# Fitting a helical minibinder to the MRH domain of ER lectin 1

The starting design was a 67-residue minibinder with three helices, modelled with its second helix lying across the MRH domain of human endoplasmic reticulum lectin 1.

Target sequence: SSCSYRIESYWTYEVCHGKHIRQYHEEKETGQKINIHEYYLGNMLAKNLLFEKEREAEEKEKSNEIPTKNIEGQMTPYYPVGMGNGTPCSLKQNRPRSSTVMYICHPESKHEILSVAEVTTCEYEVVILTPLLCSH

Starting binder: YFKLSKKVIKKIFKKLLKEMKEELKKGNDFEDEYYIFRIILVQDGYEKELKEFDKEYKKLKKIKAKR

Backbone model:
């Protein structure tokens, strides 16, 4: 499958790599799924999947330091991917929801979602374990 | 943000290409790996490697579709 899922008590989180991040809740009524509450936490537009010239090279912050996150007591390097254009957030004057996806090396993983956190209103951090980054 | 070096990119590319050929021959999907690495190639500005990776993936998907 091209998507990874994490089921929590109310929300199910869906990450479709290169496409979107969604949280949803299904309310069942006597054998029917008629109520779905969903929010897109980030979208990757088709045009953002195409190579763009580095027109913003001077405007983008650039760091020689590898970003790290504390994972189970270990400061672990990760590769960040920003995904914006989510469902408008009414609490933030309809600003679109956005997420930072943090890909972390784990040799026996299958691109699964380790955690999802709303770090501030309608801004999310999604940690994904992948064997892809274990080659460096 | 942090950019992966060309040495690292080429190492990942070689590994993924081999794995993709093996899995697609078995009839398995390699779509997640394709999209994740593709995002890295676009974001880190590896245009030549991106075009080559897309070309190789399309070839393998076309062969699988014929079978």

On helix 2, the binder's Ile36 nestled among the target's His17, Tyr103, His111 and Leu132, while Ile39 lay against target Gly18 and Val81. Further along, binder residues Ile40, Gln43 and Asp44 gathered around the target's Tyr79. The binder's N-terminal loop, helix 1 and helix 3 added contacts around this strip.

All structures and binding effects described here were computed, and none was measured. Each mutant was built on and compared with the template, meaning the best design up to that point. Residues belong to the binder unless marked as the target's.

## Helix 2 and its flanks

The first mutant changed Glu31 to Asp and Glu33 to Asp, a pair predicted to be harmless. Asp31 settled against the target's Ser2, which the glutamate had only grazed. Asp33 no longer leaned on target His111 but kept the hydrogen bond to it, so the shorter acid could still reach its partner.

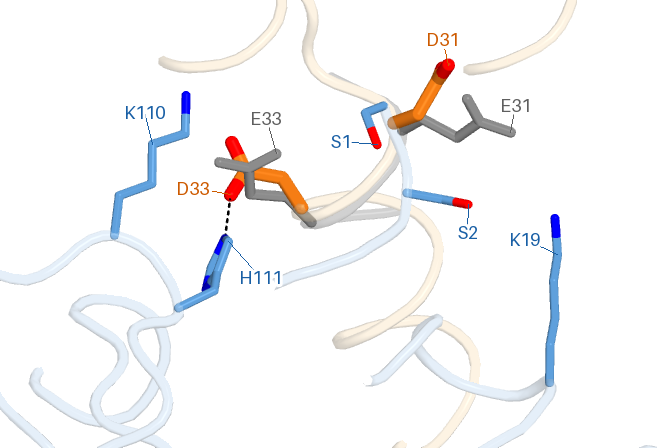
Glu31 to Asp and Glu33 to Asp near target Ser2 and His111, with old side chains in gray, new ones in orange and target residues in blue. In every panel, a dashed line is a polar contact in that particular model; only those that persist from model to model count as bonds in the text.

With Tyr35 to Glu and Glu47 to Asp, the modelled interface held steady. Position 35 exchanged the target's Lys19 for its His17, and Asp47 lost touch with target Phe51. Neither the aromatic ring nor that helix 3 contact seemed essential.

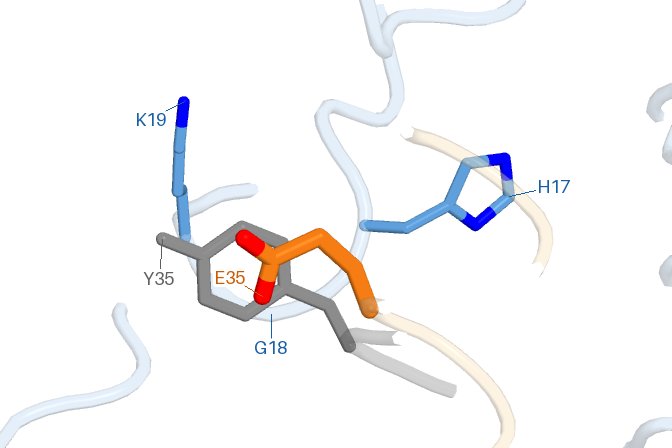
Tyr35 to Glu beside target His17, Gly18 and Lys19.

Combining Lys11 to Leu, Tyr35 to Thr and Gly45 to His was predicted to be harmful. His45 formed new hydrogen bonds to the target's Glu54 and Glu58, but nearby Val42 parted from target Leu49, and Glu47 from target Phe51. Leu11 left target Ser135, and Thr35 moved to target His17. The loop may have needed glycine's flexibility, though no substitution was tested alone.

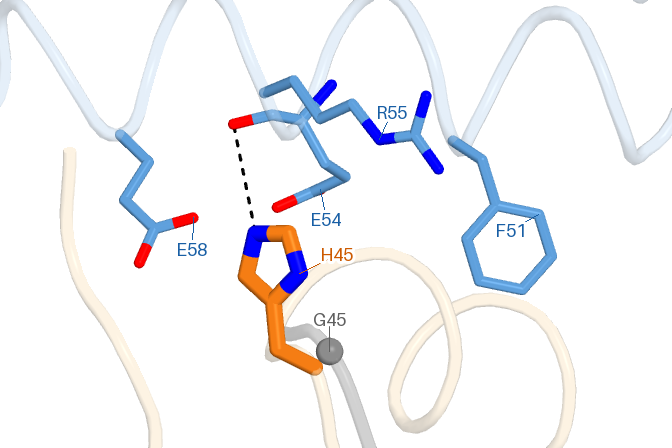
Gly45 to His with target Phe51, Glu54 and Glu58.

After Tyr1 to Met, Val42 to Gly and Glu47 to Asp, the modelled interface deteriorated sharply. Val42 had rested on the target's Leu49 and Leu50, where glycine offered almost nothing. Met1 found target Pro80, but the binder shifted and Leu4 came away from target Tyr79. Since Asp47 had been tolerated earlier, Gly42 is a plausible cause: it removes a hydrophobic side chain and tends to destabilize a helix.

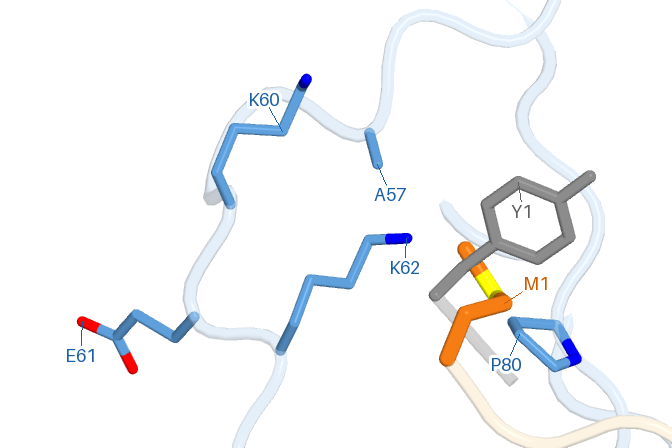
Tyr1 to Met with target Lys60, Glu61 and Pro80.

Phe13 to Trp, Asp32 to Ser and Tyr35 to Met were together predicted to be harmless. Neither ring at position 13 held a lasting contact with the target. Ser32 stayed against target His111 and hydrogen-bonded to the backbone of target Ser1, while Met35 lay over target His17 and Gly18 instead of Lys19.

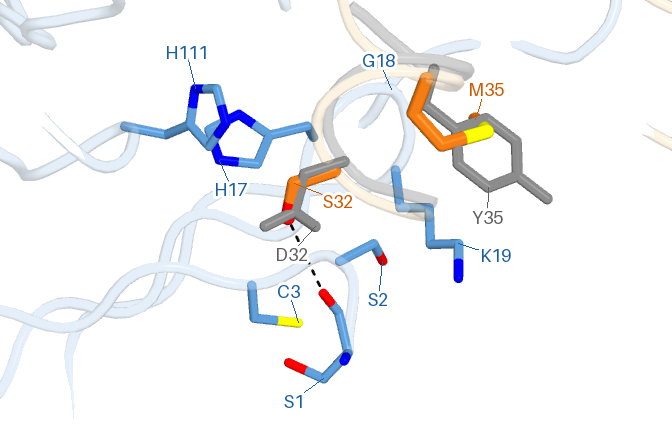
Asp32 to Ser and Tyr35 to Met among target Ser1, His17, Gly18 and His111.

Changing Tyr1 to Gly and Lys11 to Gln left the modelled interface much as it was. The first residue lost its backbone hydrogen bond with the target's Glu61, and Gln11 only brushed target Ser135, where lysine had rested. These outlying contacts appeared dispensable.

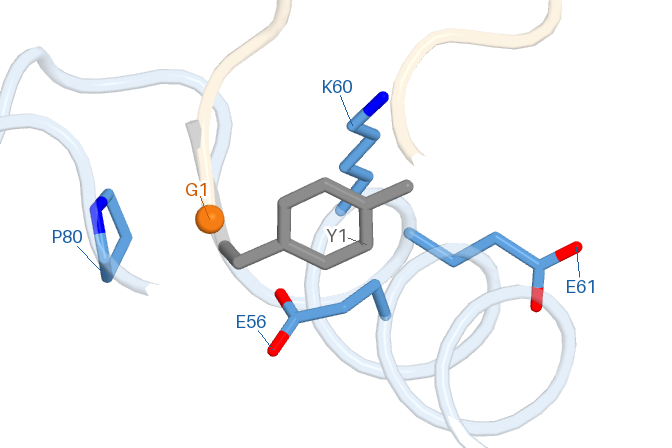
Tyr1 to Gly near target Glu56, Lys60, Glu61 and Pro80.

Tyr35 to Met with Glu47 to Asp was also predicted to be harmless. The flexible methionine kept the contact with target Lys19 and spread onto target His17 and Gly18, while Asp47 again fell short of target Phe51. The starting design remained the template.

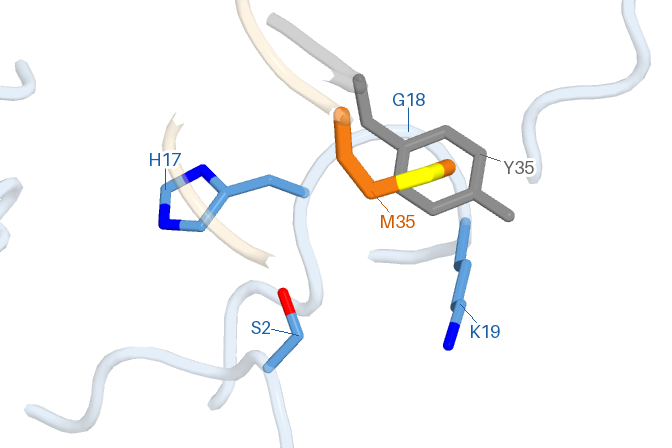
Tyr35 to Met beside target His17, Gly18 and Lys19.

## Around the target's Lys110 and His111

With Leu16 to Ala and Glu33 to Asp, the modelled interface improved, and this mutant became the template. Ala16 gave up most of leucine's contact with the target's Leu132, but Lys15 now lay against target Pro131 and Leu132, and Glu23 formed a salt bridge with target Lys110. Asp33 kept the hydrogen bond to target His111. As Asp33 had made little difference in an earlier pairing, the smaller residue at 16 may have let helix 1 settle more favorably.

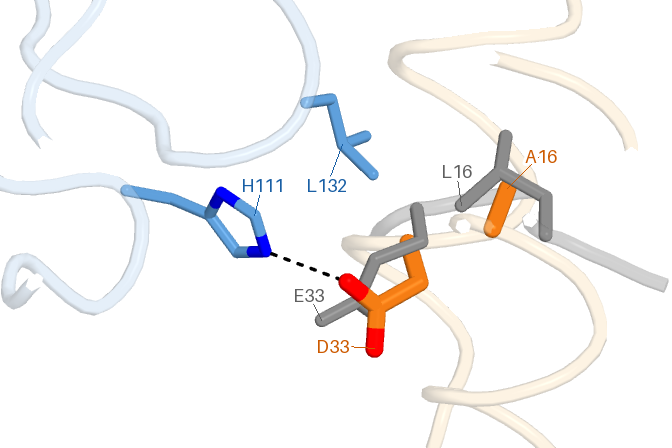
Leu16 to Ala and Glu33 to Asp with target His111 and Leu132.

Glu23 to Trp, Asp33 to Leu and Asp44 to Phe were predicted to be very harmful. The binder could no longer be placed reliably, so there were no new contacts to interpret. In the template, these acids had bonded to the target's Lys110, His111 and Tyr79, respectively. Bulky hydrophobic groups probably could not replace those polar links, although which loss mattered most is unknown.

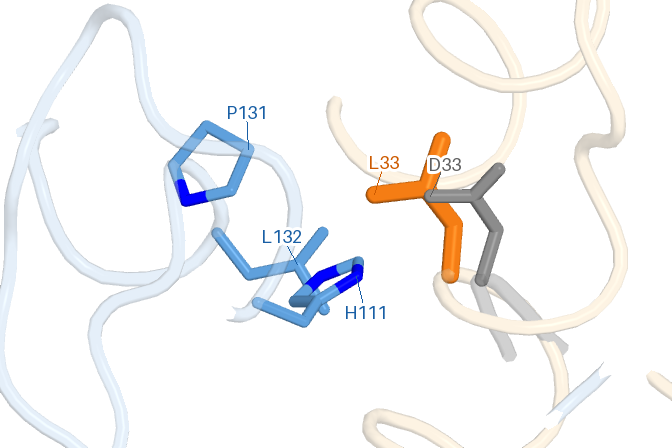
Asp33 to Leu with target His111, Pro131 and Leu132.

## The surface around the target's Gly18

Lys11 to Gln, Glu31 to Asp and Tyr35 to Met were predicted to be helpful, and all three were carried forward. Met35 covered the target's His17 and Gly18, where tyrosine had touched His17 and Lys19. Asp31 stayed against target Ser2, now joined by Asp32, and Gln11 loosened the contact with target Ser135. Each substitution had already appeared in a neutral mutant, so the benefit may have depended on their combination or on the changed template.

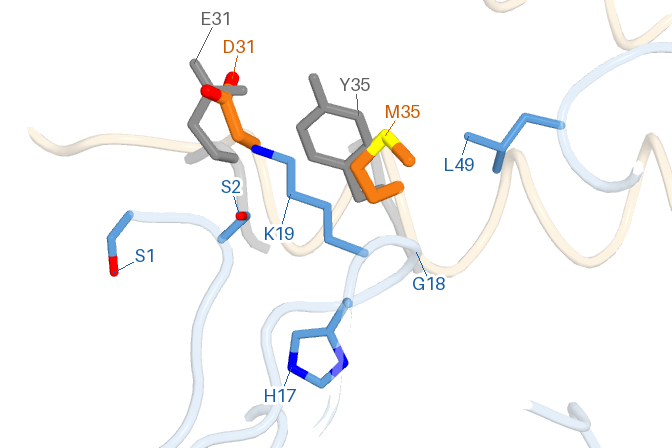
Tyr35 to Met and Glu31 to Asp near target Ser2, His17, Gly18 and Lys19.

On changing Ile39 to Gln, Gln43 to Tyr and Leu50 to Tyr, the modelled interface deteriorated. Gln39 left the target's Val81 but hydrogen-bonded to its Gly18 backbone and Tyr103, and Tyr50 reached target Lys47 and Phe51. Tyr43 found target Met44, Leu50, Val81 and Gly82, at the cost of glutamine's hydrogen bonds to target Tyr79 and the Pro80 backbone. The salt bridges from Glu19 and Glu23 to target Lys110 also vanished. The new contacts apparently did not make up for these losses.

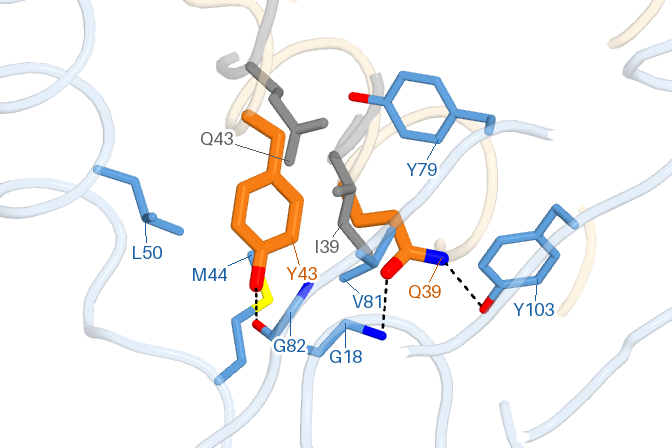
Ile39 to Gln and Gln43 to Tyr among target Gly18, Met44, Tyr79, Val81 and Tyr103.

## The N-terminal loop and outlying contacts

Phe2 to Tyr, paired with a return of Met35 to Tyr, was predicted to be harmful. Tyr2 sat on the target's Ile66 and Pro67 just as phenylalanine had, and Tyr35 kept methionine's partners while adding target Leu49. These local contacts do not explain the decline, though elsewhere Glu19 lost its salt bridge to target Lys110.

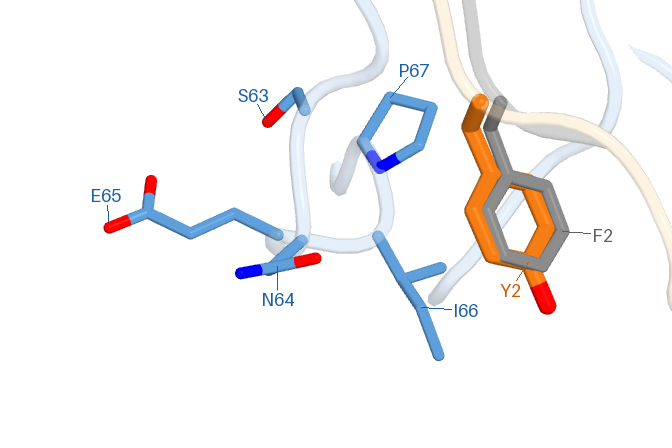
Phe2 to Tyr beside target Ile66 and Pro67.

When Phe2 to Tyr came instead with Val8 to Ile and Glu47 to Phe, the modelled interface was about as good as the template's. Tyr2 held the same site, Ile8 reached the target's His136, and Phe47 left target Phe51. Tolerance of Tyr2 here suggests that losing Met35 caused the previous decline, although methionine and tyrosine had seemed interchangeable in the starting design.

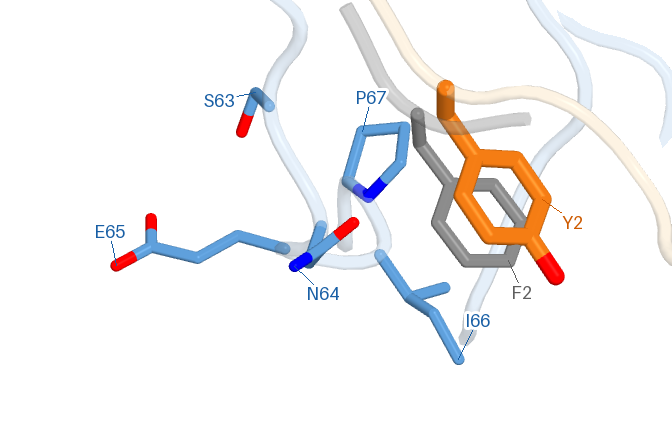
Phe2 to Tyr along the target segment from Ser63 to Pro67.

Tyr1 to Met, Glu19 to Ala and Asp29 to Ser were predicted to be harmless. Met1 lay against the target's Lys62 and Pro80, and Ser29 preserved the hydrogen bond to the backbone of target Ser1. Target Lys110 lost its salt bridges with positions 19, 23 and 33, which argues against those charge pairs being essential.

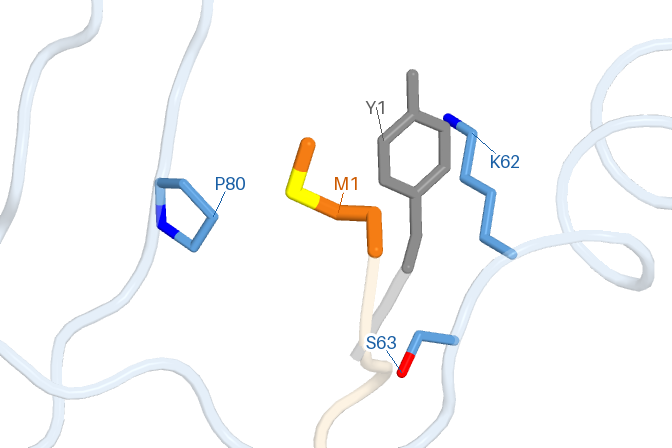
Tyr1 to Met near target Lys62, Ser63 and Pro80.

## Near the target's Tyr79 and Leu133

Val8 to Asn, Asp33 to Asn and Ile40 to Met made little difference to the modelled interface. Asn8, like valine, only skimmed the target's Ser135. Asn33 lost the salt bridge to target Lys110 but kept the hydrogen bond to target His111, suggesting that hydrogen bonding mattered more than charge there. Met40 extended from target Tyr79 to Tyr103 and Leu133 without an overall gain.

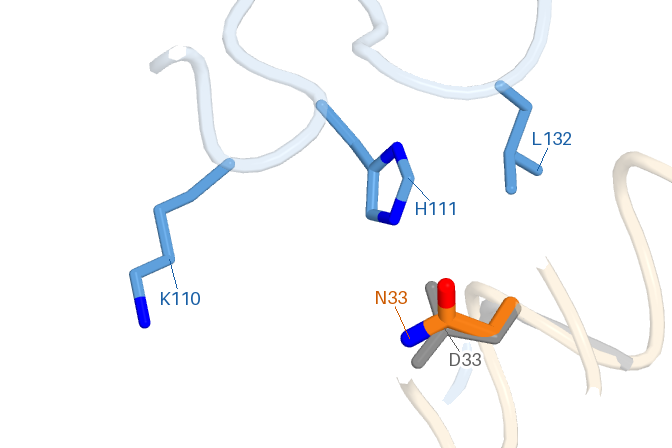
Asp33 to Asn with target Lys110, His111 and Leu132.

With Tyr1 to Gly, Leu4 to Phe and Ile39 to Thr, the modelled interface improved, giving a new template. Phe4 spanned the target's Tyr79 and Leu133, where leucine had reached only Tyr79. Thr39 left target Met44 but stayed against target Gly18 and Val81, adding a hydrogen bond to the Gly18 backbone. Threonine may suit this spot because it is branched like isoleucine yet carries a hydroxyl. Gly1 lost a backbone bond to target Ser63, while Phe2 and Lys3 engaged target Asn64. Any of the three substitutions could have contributed.

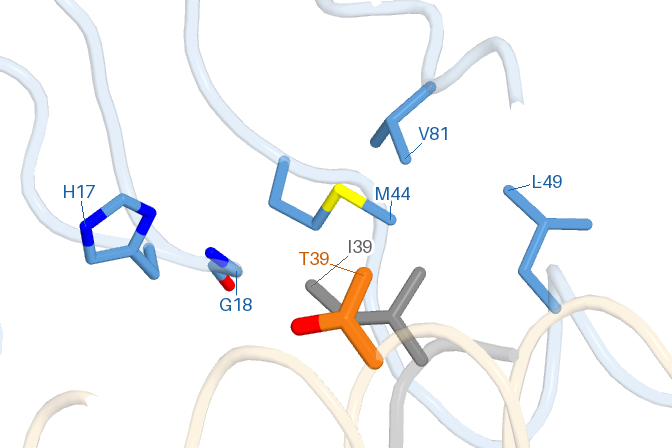
Ile39 to Thr among target Gly18, Met44 and Val81.

## The start of helix 2

Gly1 to Met, Asp29 to Ser and Asp32 to Ala were predicted to be harmless. Met1 touched the target's Lys53, and Ser29 retained the hydrogen bond to target Ser1. Ala32 kept aspartate's backbone bond with that serine and its contacts with target Ser2 and His111, none of which seemed to need a carboxylate.

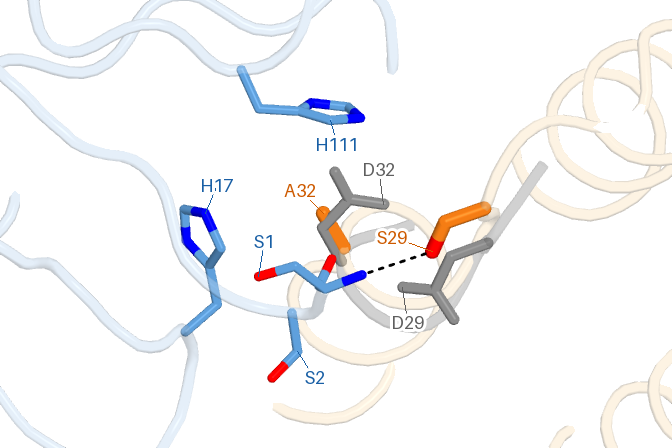
Asp32 to Ala and Asp29 to Ser near target Ser1, Ser2 and His111.

After Gly1 to Gln, Val8 to Gln and Asp32 to Ser, the modelled interface neither improved nor deteriorated appreciably. Gln1 made only glancing contacts, while Gln8 reached the target's Val-free edge at His136. Ser32 kept the same target neighbors as aspartate, again suggesting that several small residues could serve there.

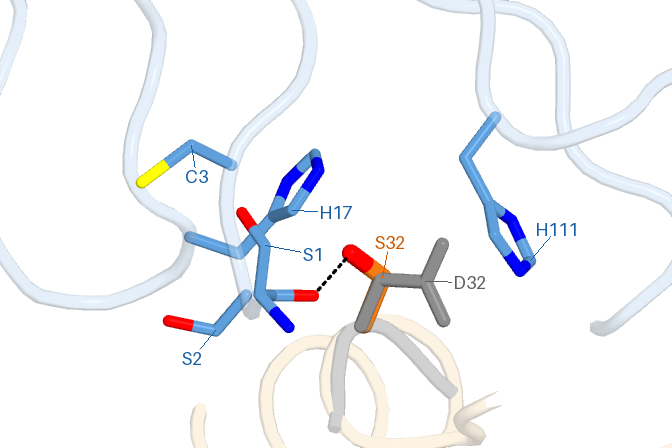
Asp32 to Ser beside target Ser1, Ser2 and His111.

Phe4 to Leu, Asp33 to Glu and Glu47 to Asp were predicted to be harmless, and the template stood. Leu4 kept the target's Tyr79 but lost its Leu133, Glu33 still hydrogen-bonded to target His111, and Asp47 gave up a faint contact with target Phe51. Undoing two adopted substitutions at no clear cost suggests that neither Phe4 nor Asp33 alone drove the earlier gains.

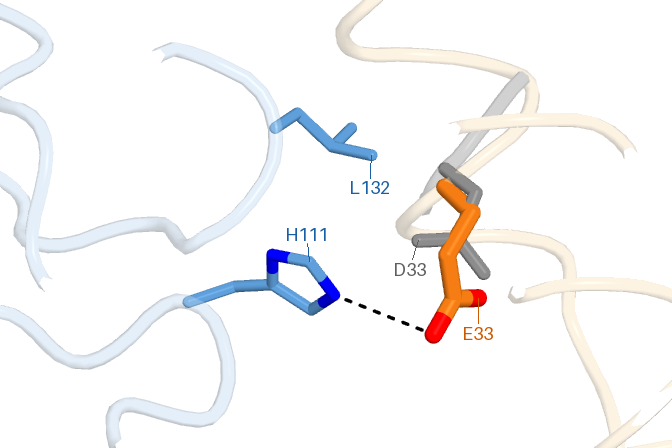
Asp33 to Glu with target His111 and Leu132.

## What this target wants from a binder

The best design carried Gly1, Phe4, Gln11, Ala16, Asp31, Asp33, Met35 and Thr39. Its interface was modelled with confidence and was predicted to be far better than that of the starting design.

Best binder: GFKFSKKVIKQIFKKALKEMKEELKKGNDFDDDYMIFRTILVQDGYEKELKEFDKEYKKLKKIKAKR

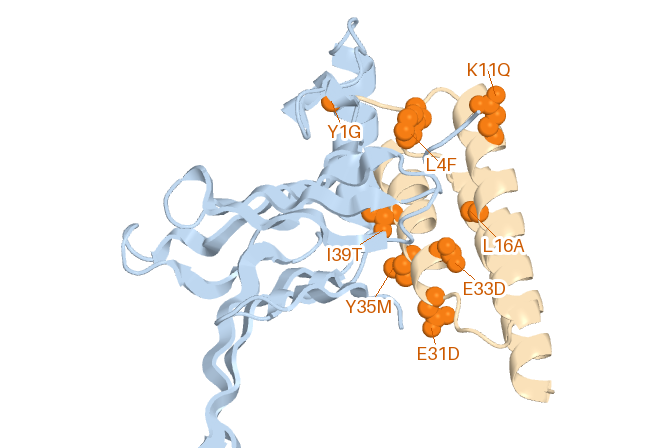
The whole final complex, with the target in pale blue, the binder in pale orange and side chains that differ from the start as orange spheres.

The predictions favored an interface carried by helix 2. Ile36, which was never varied, filled the site among the target's His17, Tyr103, His111 and Leu132. Around it, the best design placed a flexible methionine at 35 and a small, branched threonine at 39. Position 33 accepted Asp, Glu or Asn, each able to hydrogen-bond to target His111. The target's Tyr79 suited a mixed surround of hydrophobic residues at 4 and 40 and polar Gln43 and Asp44. On the flanks, the favored designs had an aromatic ring at 2 against target Ile66 and Pro67, and a small residue at 16.

Positions 1, 8, 29, 32 and 47 tolerated change, and extra contacts alone were no guarantee of predicted improvement. Although substitutions were always tested in groups, the predictions argued against glycine at 42, a bulky residue in place of Gly45, tyrosine in place of Gln43, and replacing the acids at 23, 33 and 44 together with large hydrophobic side chains.